User: What chemical problem does this site on the DUF664 domain-containing protein from Halobacillus pose for a nanobody?

Target: MALIFYEVESEKAFTSKIGELVWMMNHVRSVTVEEVRYLTVEALDQREDGGNSIGALLLHTAAIEYVHQVISFEHRDLNEKEAEQWGAALTLGEDAAEAIHSRPASFYIKQLEDVRSGTLERLKEKGDEWLFEQRTWPNGLVHNPYYLWFHVMEDEINHRGQIRALVRKSKSMN

Starting nanobody: QVQLQESGGGLVQAGGSLRLSCAASGNNVFPLHMGWYRQAPGKEREFVAAIWFDGDTNYADSVKGRFTISRDNAKNTVYLQMNSLKPEDTAVYYCASLITEYWGQGTQVTVSS

The predicted pose of the binder on its target:
């Protein structure tokens, strides 16, 4: 347990529910960063049985958050430059293994921080009512921005579990 | 701009199988949410299947268990595997990008009894 507060509160500069969402997103992120901050390049690149490396999962986490900026704030697909930049990280698997390697922890943490900064700038412009805007995909399924941003946290927590498993295996082999 | 090109349609006997493909082009485009729709003569276009960039899928009740949507993100291509085909599946099948709405020209599937 790092230096973490266990009282959810609304982050300043945001409306009430958005600020609580931001608090939870930042908490999840601080735990993720603590897990990886001191990993070597070799540890970040390590894969098991065709699985994804820790580095690929970290960049995937950044890419997922970026995609949800585009969906929730702009209602569009990725453009050409965005697809070039994020495509391998979104796809994972062998494409990610070929494109995402040989980077220090600071590289992945910077990517996560840069995307989060964009998220926070856009959320500052919204009120709590935006979280509940009803939207319908063409197949009739109903959702809202609150679900989308909850899902971003859900995905990060899931992949952090995968990262922790890889770290434990690395330690048990030494 | 995204362009969608369907292929793989044709004539097949009831109980048979077809695999439709939908290639997305437009230089380094990554469609986040893709789907298949169909339109039989004299009917409105109806949803068949959809897939997210991460592989999450949704199906119309009429095709669950028989049709499978999949995607190859490296090729920007979405597939519809259609098994156990019925005459009621006869339609023009359209590929669509669902966030920024684009439609293909359609491909005919005809299932003979």
């Amino acid at each position: 347990m790092a230096l973490i507060f266990y009282e959810v509160e609304s982050e300043k500069a945001f409306t009430s529910k958005i600020g609580e969402l931001v608090w939870m997103m930042n908490h999840v992120r601080s735990v993720t960063v603590e897990e990886v901050r001191y990993l070597t390049v070799e540890a970040l690149d390590q894969r098991e049985d065709g699985g994804n490396s820790i580095g690929a999962l970290l960049l995937h986490t950044a890419a997922i958050e970026y995609v949800h900026q585009v969906i929730s704030f702009e209602h569009r697909d990725l453009n050409e430059k965005e697809a070039e930049q994020w495509g391998a990280a979104l796809t994972l698997g062998e494409d990610a293994a070929e494109a995402i390697h040989s980077r220090p922890a600071s590289f992945y943490i910077k990517q996560l921080e840069d995307v989060r900064s964009g998220t926070l700038e856009r959320l500052k412009e919204k009120g709590d009512e935006w979280l509940f805007e009803q939207r319908t995909w063409p197949n009739g399924l109903v959702h809202n921005p609150y679900y989308l941003w909850f899902h971003v946290m859900e995905d990060e927590i899931n992949h952090r579990g995968q990262i922790r498993a890889l770290v434990r295996k690395s330690k048990s082999m030494n | 701009q995204v362009q969608l090109q369907e292929s793989g349609g044709g004539l097949v006997q009831a109980g048979g199988s077809l695999r439709l493909s939908c290639a997305a082009s437009g230089n380094n485009v990554f469609p986040l949410h893709m789907g298949w729709y169909r339109q039989a003569p004299g009917k409105e276009r109806e949803f068949v299947a959809a897939i997210w960039f991460d592989g999450d899928t949704n199906y119309a009740d009429s095709v669950k268990g028989r049709f499978t949507i999949s995607r190859d993100n490296a090729k920007n291509t979405v597939y519809l595997q259609m098994n156990s085909l019925k005459p009621e599946d006869t339609a023009v099948y359209y590929c669509a990008s669902l966030i920024t709405e684009y439609w293909g020209q359609g491909t005919q599937v005809t299932v003979s009894s």

Reply: It mixes nonpolar surface, which favors burial, with charged and polar groups that need partners once water is displaced. The target's helices present Ile64, Val67, Ile71 and Leu90, one loop carries Arg76 and Asp77, and Trp137 leads into another at Pro138. All structures and binding outcomes here are computed, not measured. Numbering is sequential along each chain, with no antibody scheme.

User: How does the nanobody mutant N58E/T100Y fare?

Reply: Predicted affinity is far lower than the start's. Asn58 in CDR2 grazed target Asn139 and Leu141, while Thr100 in CDR3 hydrogen-bonded to target Asp77's backbone. The mutant has no reliable pose, so the roles of added charge and bulk stay unresolved.

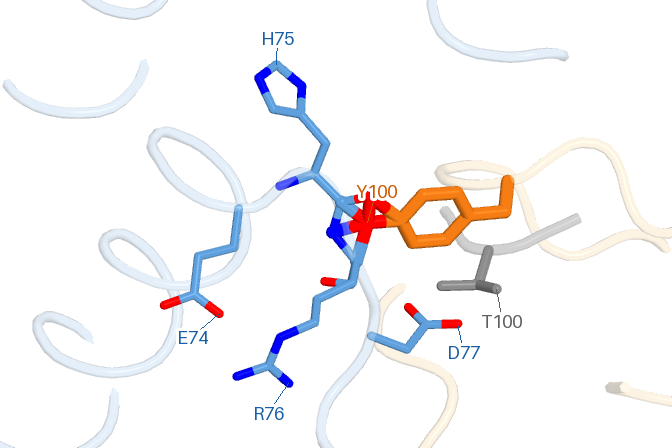
T100Y beside target Glu74, His75, Arg76 and Asp77, with the old side chain gray, the new one orange and target residues blue. Only one of the repeated predictions is pictured each time, with dashes for its possible hydrogen bonds; the text follows the consensus of the predictions, so the two can differ.

User: And T100W alone?

Reply: It brings a large predicted loss, again without a trustworthy pose. A bulky ring probably cannot replace threonine's small hydroxyl-bearing side chain against target Asp77.

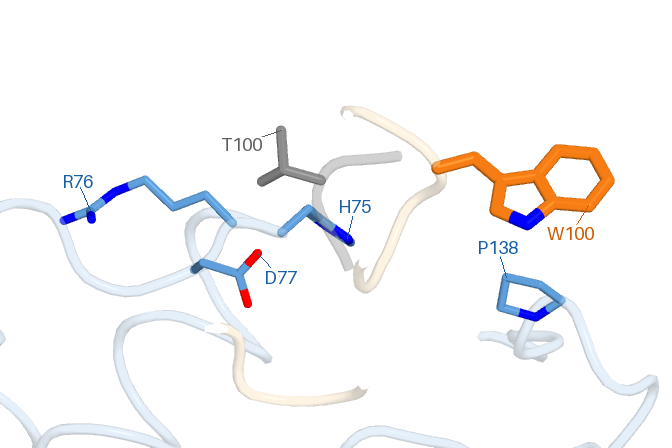
T100W laid onto the earlier design's pose, near target His75, Arg76, Asp77 and Pro138.

User: What about P31L, in CDR1?

Reply: Predicted affinity rises. Proline only brushed target Asp77, whereas leucine packs against it, which seemingly outweighs losing binder Ser97's hydrogen bond to that residue. This mutant becomes the running best.

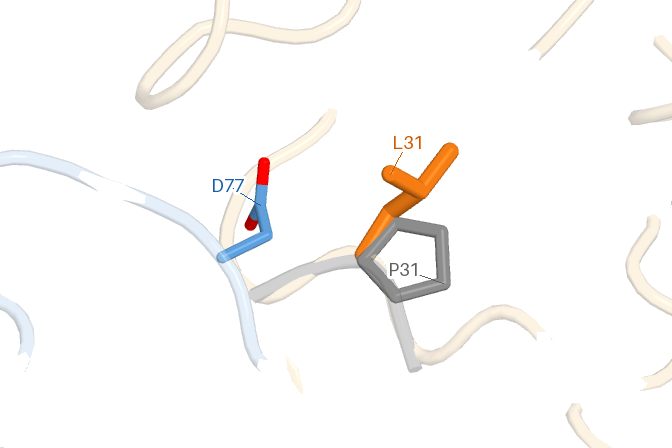
P31L beside target Asp77.

User: What does T100N do?

Reply: The predicted effect is negative. Thr100 now hydrogen-bonds with target Asp77 through both backbone and side-chain atoms; asparagine packs there and bonds to the aspartate's side chain, but the backbone links vanish. Binder His33 also shifts from target Trp137 to Asn139, and binder Phe30 leaves target Leu78. Threonine stays.

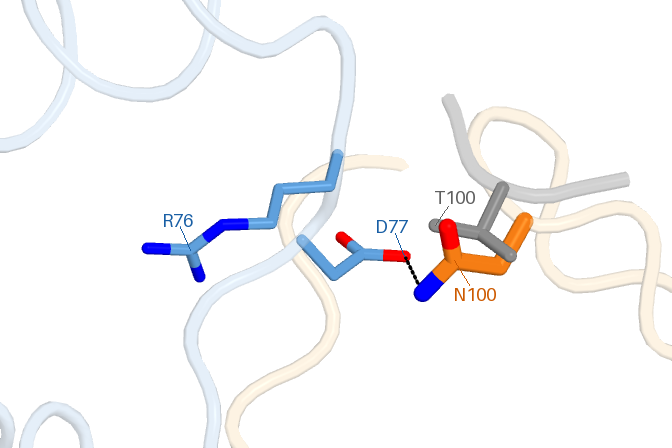
T100N beside target Arg76 and Asp77.

User: How about V29G/N58F?

Reply: The pair is predicted to stabilize the complex and is carried forward. Val29 in CDR1 had no steady contact; glycine skims target Leu78 to Glu80 and Ala83, perhaps letting the loop settle, since binder Phe30 gains a backbone hydrogen bond with Leu78. Phe58 packs against target Leu141, which asparagine only grazed. Either substitution could be responsible.

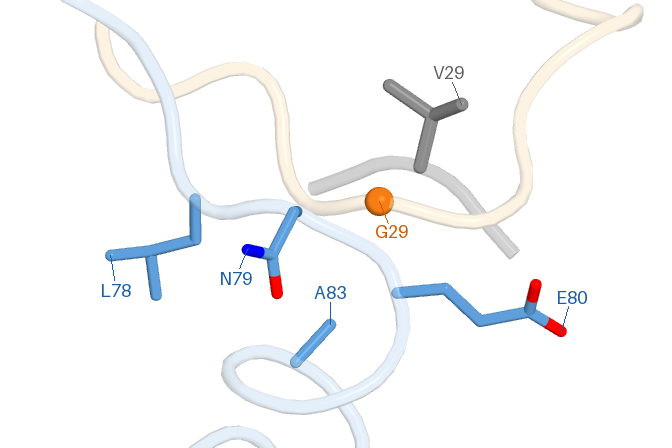
V29G near target Leu78, Asn79, Glu80 and Ala83.

User: And H33K, in CDR1?

Reply: Predicted affinity falls, so histidine stays. Its ring rested on target Trp137, while lysine makes only glancing contacts there and nearby. A flexible, charged chain seems a poor match for that nonpolar surface.

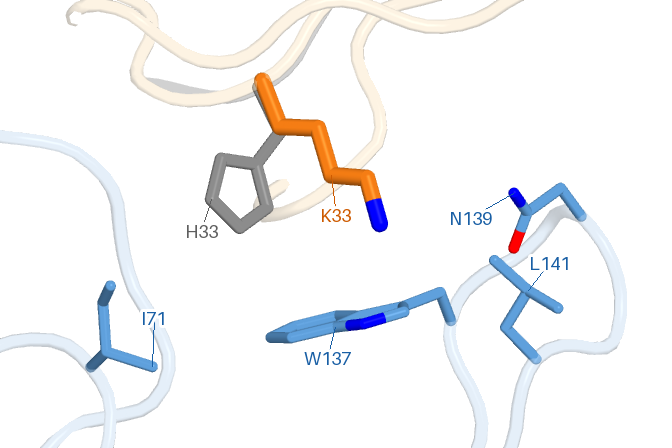
H33K among target Ile71, Trp137, Asn139 and Leu141.

User: What happens with H33L/S97T/L98F/I99L?

Reply: There is a predicted gain, making this the running best. Leu33 moves from target Trp137 to Pro138. In CDR3, Phe98 keeps leucine's contact with Pro138, Leu99 retains target Arg76 but releases Ile71, and Thr97 loses serine's faint touch on target Asp77. Binder Phe58 now reaches Trp137 and Pro138 too. Nonpolar packing around the proline may explain the gain, though no substitution is isolated.

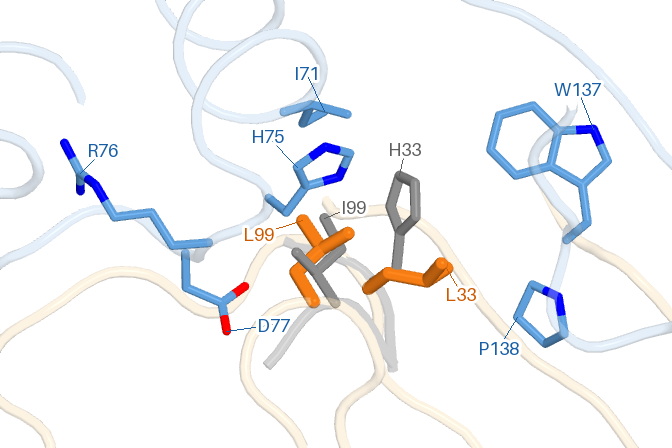
I99L and H33L with target Ile71, His75, Arg76, Asp77, Trp137 and Pro138.

User: What about F53Y, in CDR2?

Reply: Predicted affinity is essentially unchanged. Both rings lie against target Ile64, Val67 and Leu90, so the hydroxyl appears tolerated but unhelpful. Phenylalanine stays.

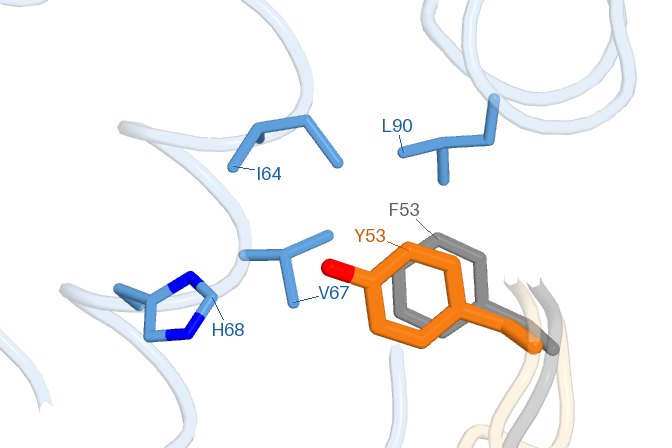
F53Y against target Ile64, Val67, His68 and Leu90.

User: How does G29A/F58D/F98L/L99F do?

Reply: It is predicted to destabilize the complex severely. Ala29 and Leu98 keep their predecessors' contacts, and Phe99 adds target Ile71 and His75. However, Asp58 retains only target Asn139, giving up Trp137 and Pro138. Replacing an aromatic cover with a carboxylate is a plausible cause, though unproven.

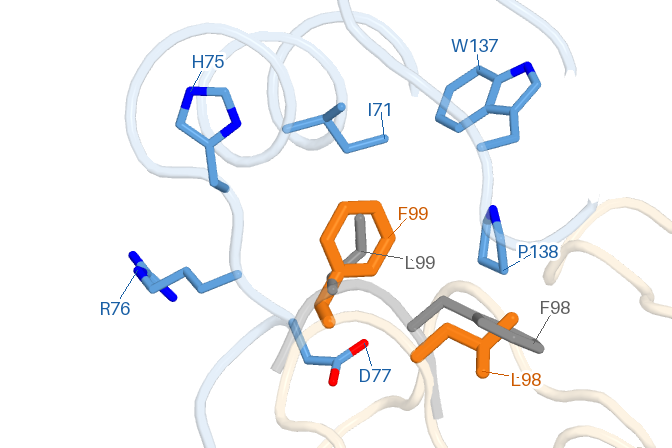
L99F and F98L with target Ile71, His75, Arg76, Asp77, Trp137 and Pro138.

User: And G29A/F98L/L99W/E101G?

Reply: Predicted affinity falls sharply. Trp99 trades target Arg76 for Ile71 and His75, Ala29 brushes less of the target, Leu98 still meets target Pro138, and position 101 remains out of contact. At target Asp77, binder Leu31 loses its packing and Thr100 exchanges its backbone hydrogen bond for side-chain contact, suggesting disturbed loops.

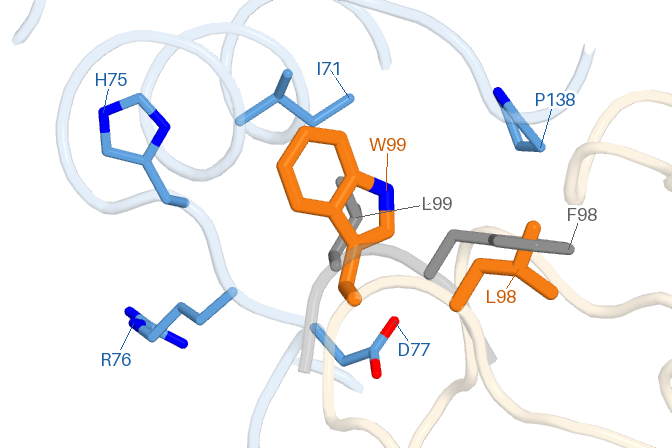
L99W and F98L with target Ile71, His75, Arg76, Asp77 and Pro138.

User: What of N28K/F30W/L32M/F98L?

Reply: The predicted loss is large. In CDR1, Lys28 newly reaches target Glu80, Trp30 keeps phenylalanine's contacts, and Met32 adds target Leu78; Leu98 stays on target Pro138. Those contacts don't explain it, but elsewhere binder Leu31 and Thr100 loosen from target Asp77, and binder Trp52 leaves target Trp137.

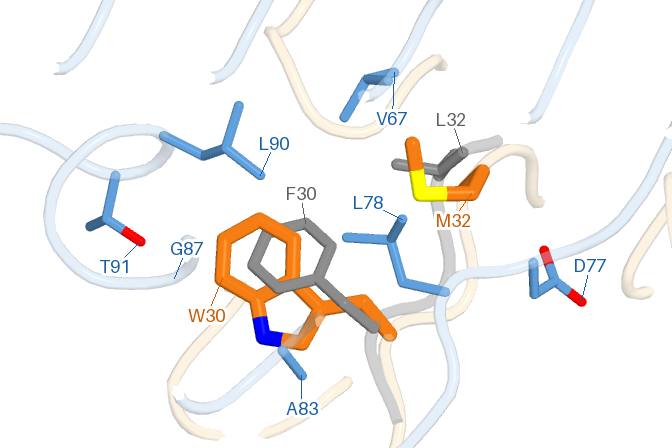
F30W and L32M with target Val67, Asp77, Leu78, Ala83, Gly87, Leu90 and Thr91.

User: How does N28A/T100N fare?

Reply: Predicted affinity is higher, and this becomes the running best. Ala28 lightly touches target Leu78 and Glu80, where asparagine had no steady contact. Asn100 keeps threonine's backbone hydrogen bond to target Asp77, adding packing and a bond to that residue's backbone. Since T100N alone gave a predicted loss earlier, either its surroundings now suit it or Ala28 supplies the gain.

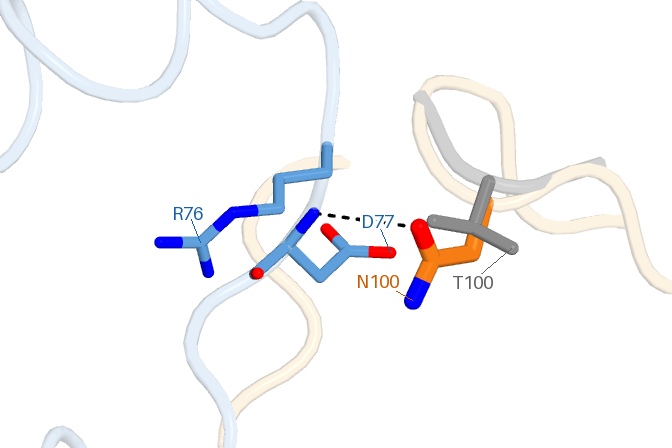
T100N next to target Arg76 and Asp77.

User: And L31W/N100K?

Reply: The predicted effect is strongly negative. Trp31 packs against target Asp77 as leucine did, but Lys100 merely skirts target His75 and Asp77, losing asparagine's hydrogen bonds. Opposite charge apparently cannot replace that close fit, although tryptophan may contribute too.

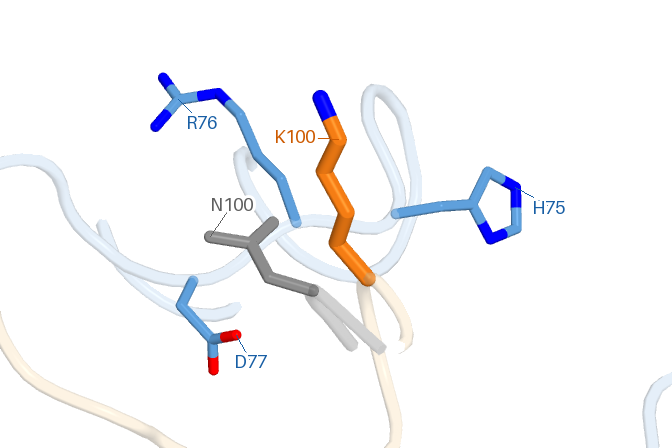
N100K near target His75, Arg76 and Asp77.

User: What does N27S/F53A do?

Reply: Predicted affinity is much lower. Ser27 in CDR1 weakens asparagine's contact with target Glu80, and Ala53 no longer reaches target Ile64, Val67 or Leu90. Uncovering that hydrophobic patch is probably the greater cost.

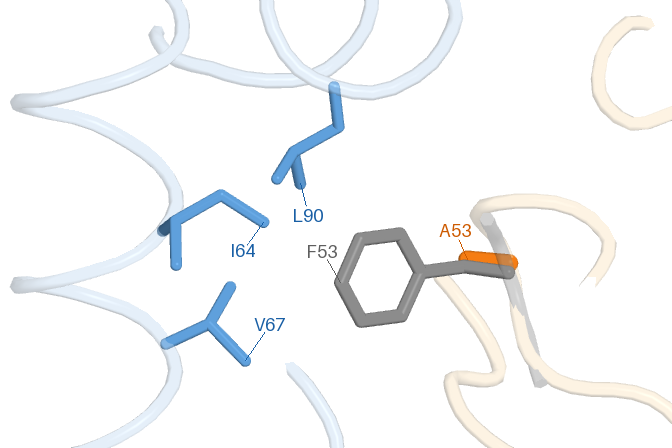
F53A facing target Ile64, Val67 and Leu90.

User: What about F30T/A50F?

Reply: The pair is predicted to destabilize the complex greatly. Phe30 lay across target Leu78, Ala83, Gly87 and Leu90; threonine only grazes the area and loses the backbone bond to Leu78. Phe50 in CDR2 meets target Pro138 as alanine did, but binder Phe58 loses that contact. An emptied hollow and crowding could both matter.

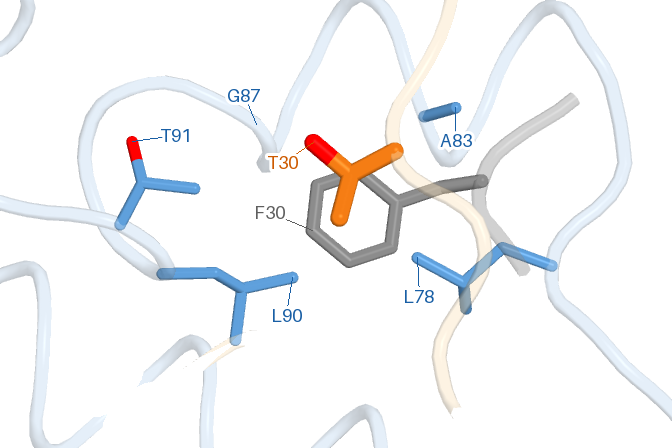
F30T near target Leu78, Ala83, Gly87, Leu90 and Thr91.

User: And F53D/F58H?

Reply: Predicted affinity drops steeply, and no dependable pose emerges. Phe53 covered target Ile64, Val67 and Leu90, while Phe58 covered target Trp137, Pro138 and Asn139. More polar replacements, especially a charged one, presumably suit these surfaces poorly.

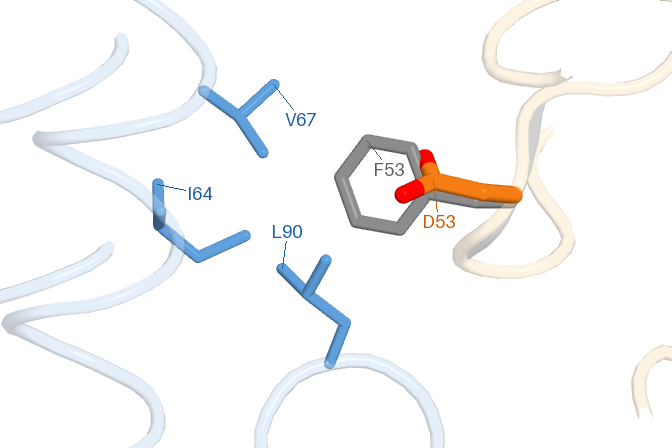
F53D laid onto the earlier design's pose, near target Ile64, Val67 and Leu90.

User: Which design is best overall, and what does this target want?

Reply: The best combines N28A/V29G/P31L/H33L/N58F/S97T/L98F/I99L/T100N. Its predicted affinity is far higher than the start's, with a confidently modelled interface.

Final nanobody: QVQLQESGGGLVQAGGSLRLSCAASGNAGFLLLMGWYRQAPGKEREFVAAIWFDGDTFYADSVKGRFTISRDNAKNTVYLQMNSLKPEDTAVYYCATFLNEYWGQGTQVTVSS

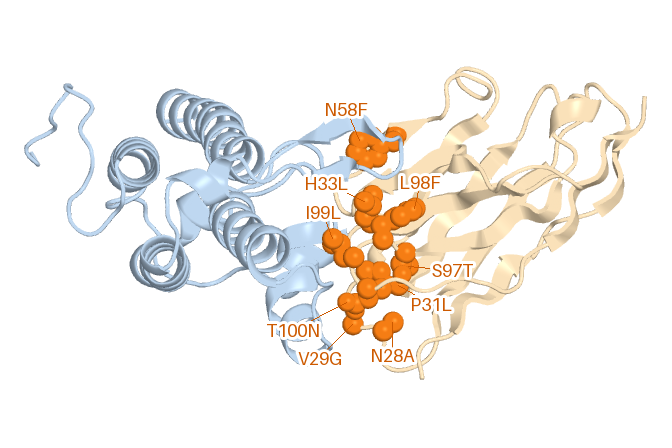
The whole final complex, target pale blue and binder pale orange, with side chains that differ from the start as orange spheres.

The predictions favor nonpolar cover on both sides of a hydrogen-bonded loop. On the target's helices, they favor binder Phe30 over Ala83, Gly87 and Leu90, phenylalanine or tyrosine at binder position 53 over Ile64, Val67 and Leu90, and binder Leu32 and Trp52 against Ile71. Around target Trp137 and Pro138, they favor binder Leu33, Phe58 and Phe98. Target Asp77 is best served by packing from binder Leu31, a backbone bond from binder Leu32, and a compact polar residue at position 100, threonine or asparagine depending on context.

The predictions disfavor lysine at binder position 33, bulky or long side chains at 100, aromatic rings at 99, acids at 53 or 58, and shrinking 30 or 53. Most of these warnings come from combined substitutions, so they are inferences about the individual positions.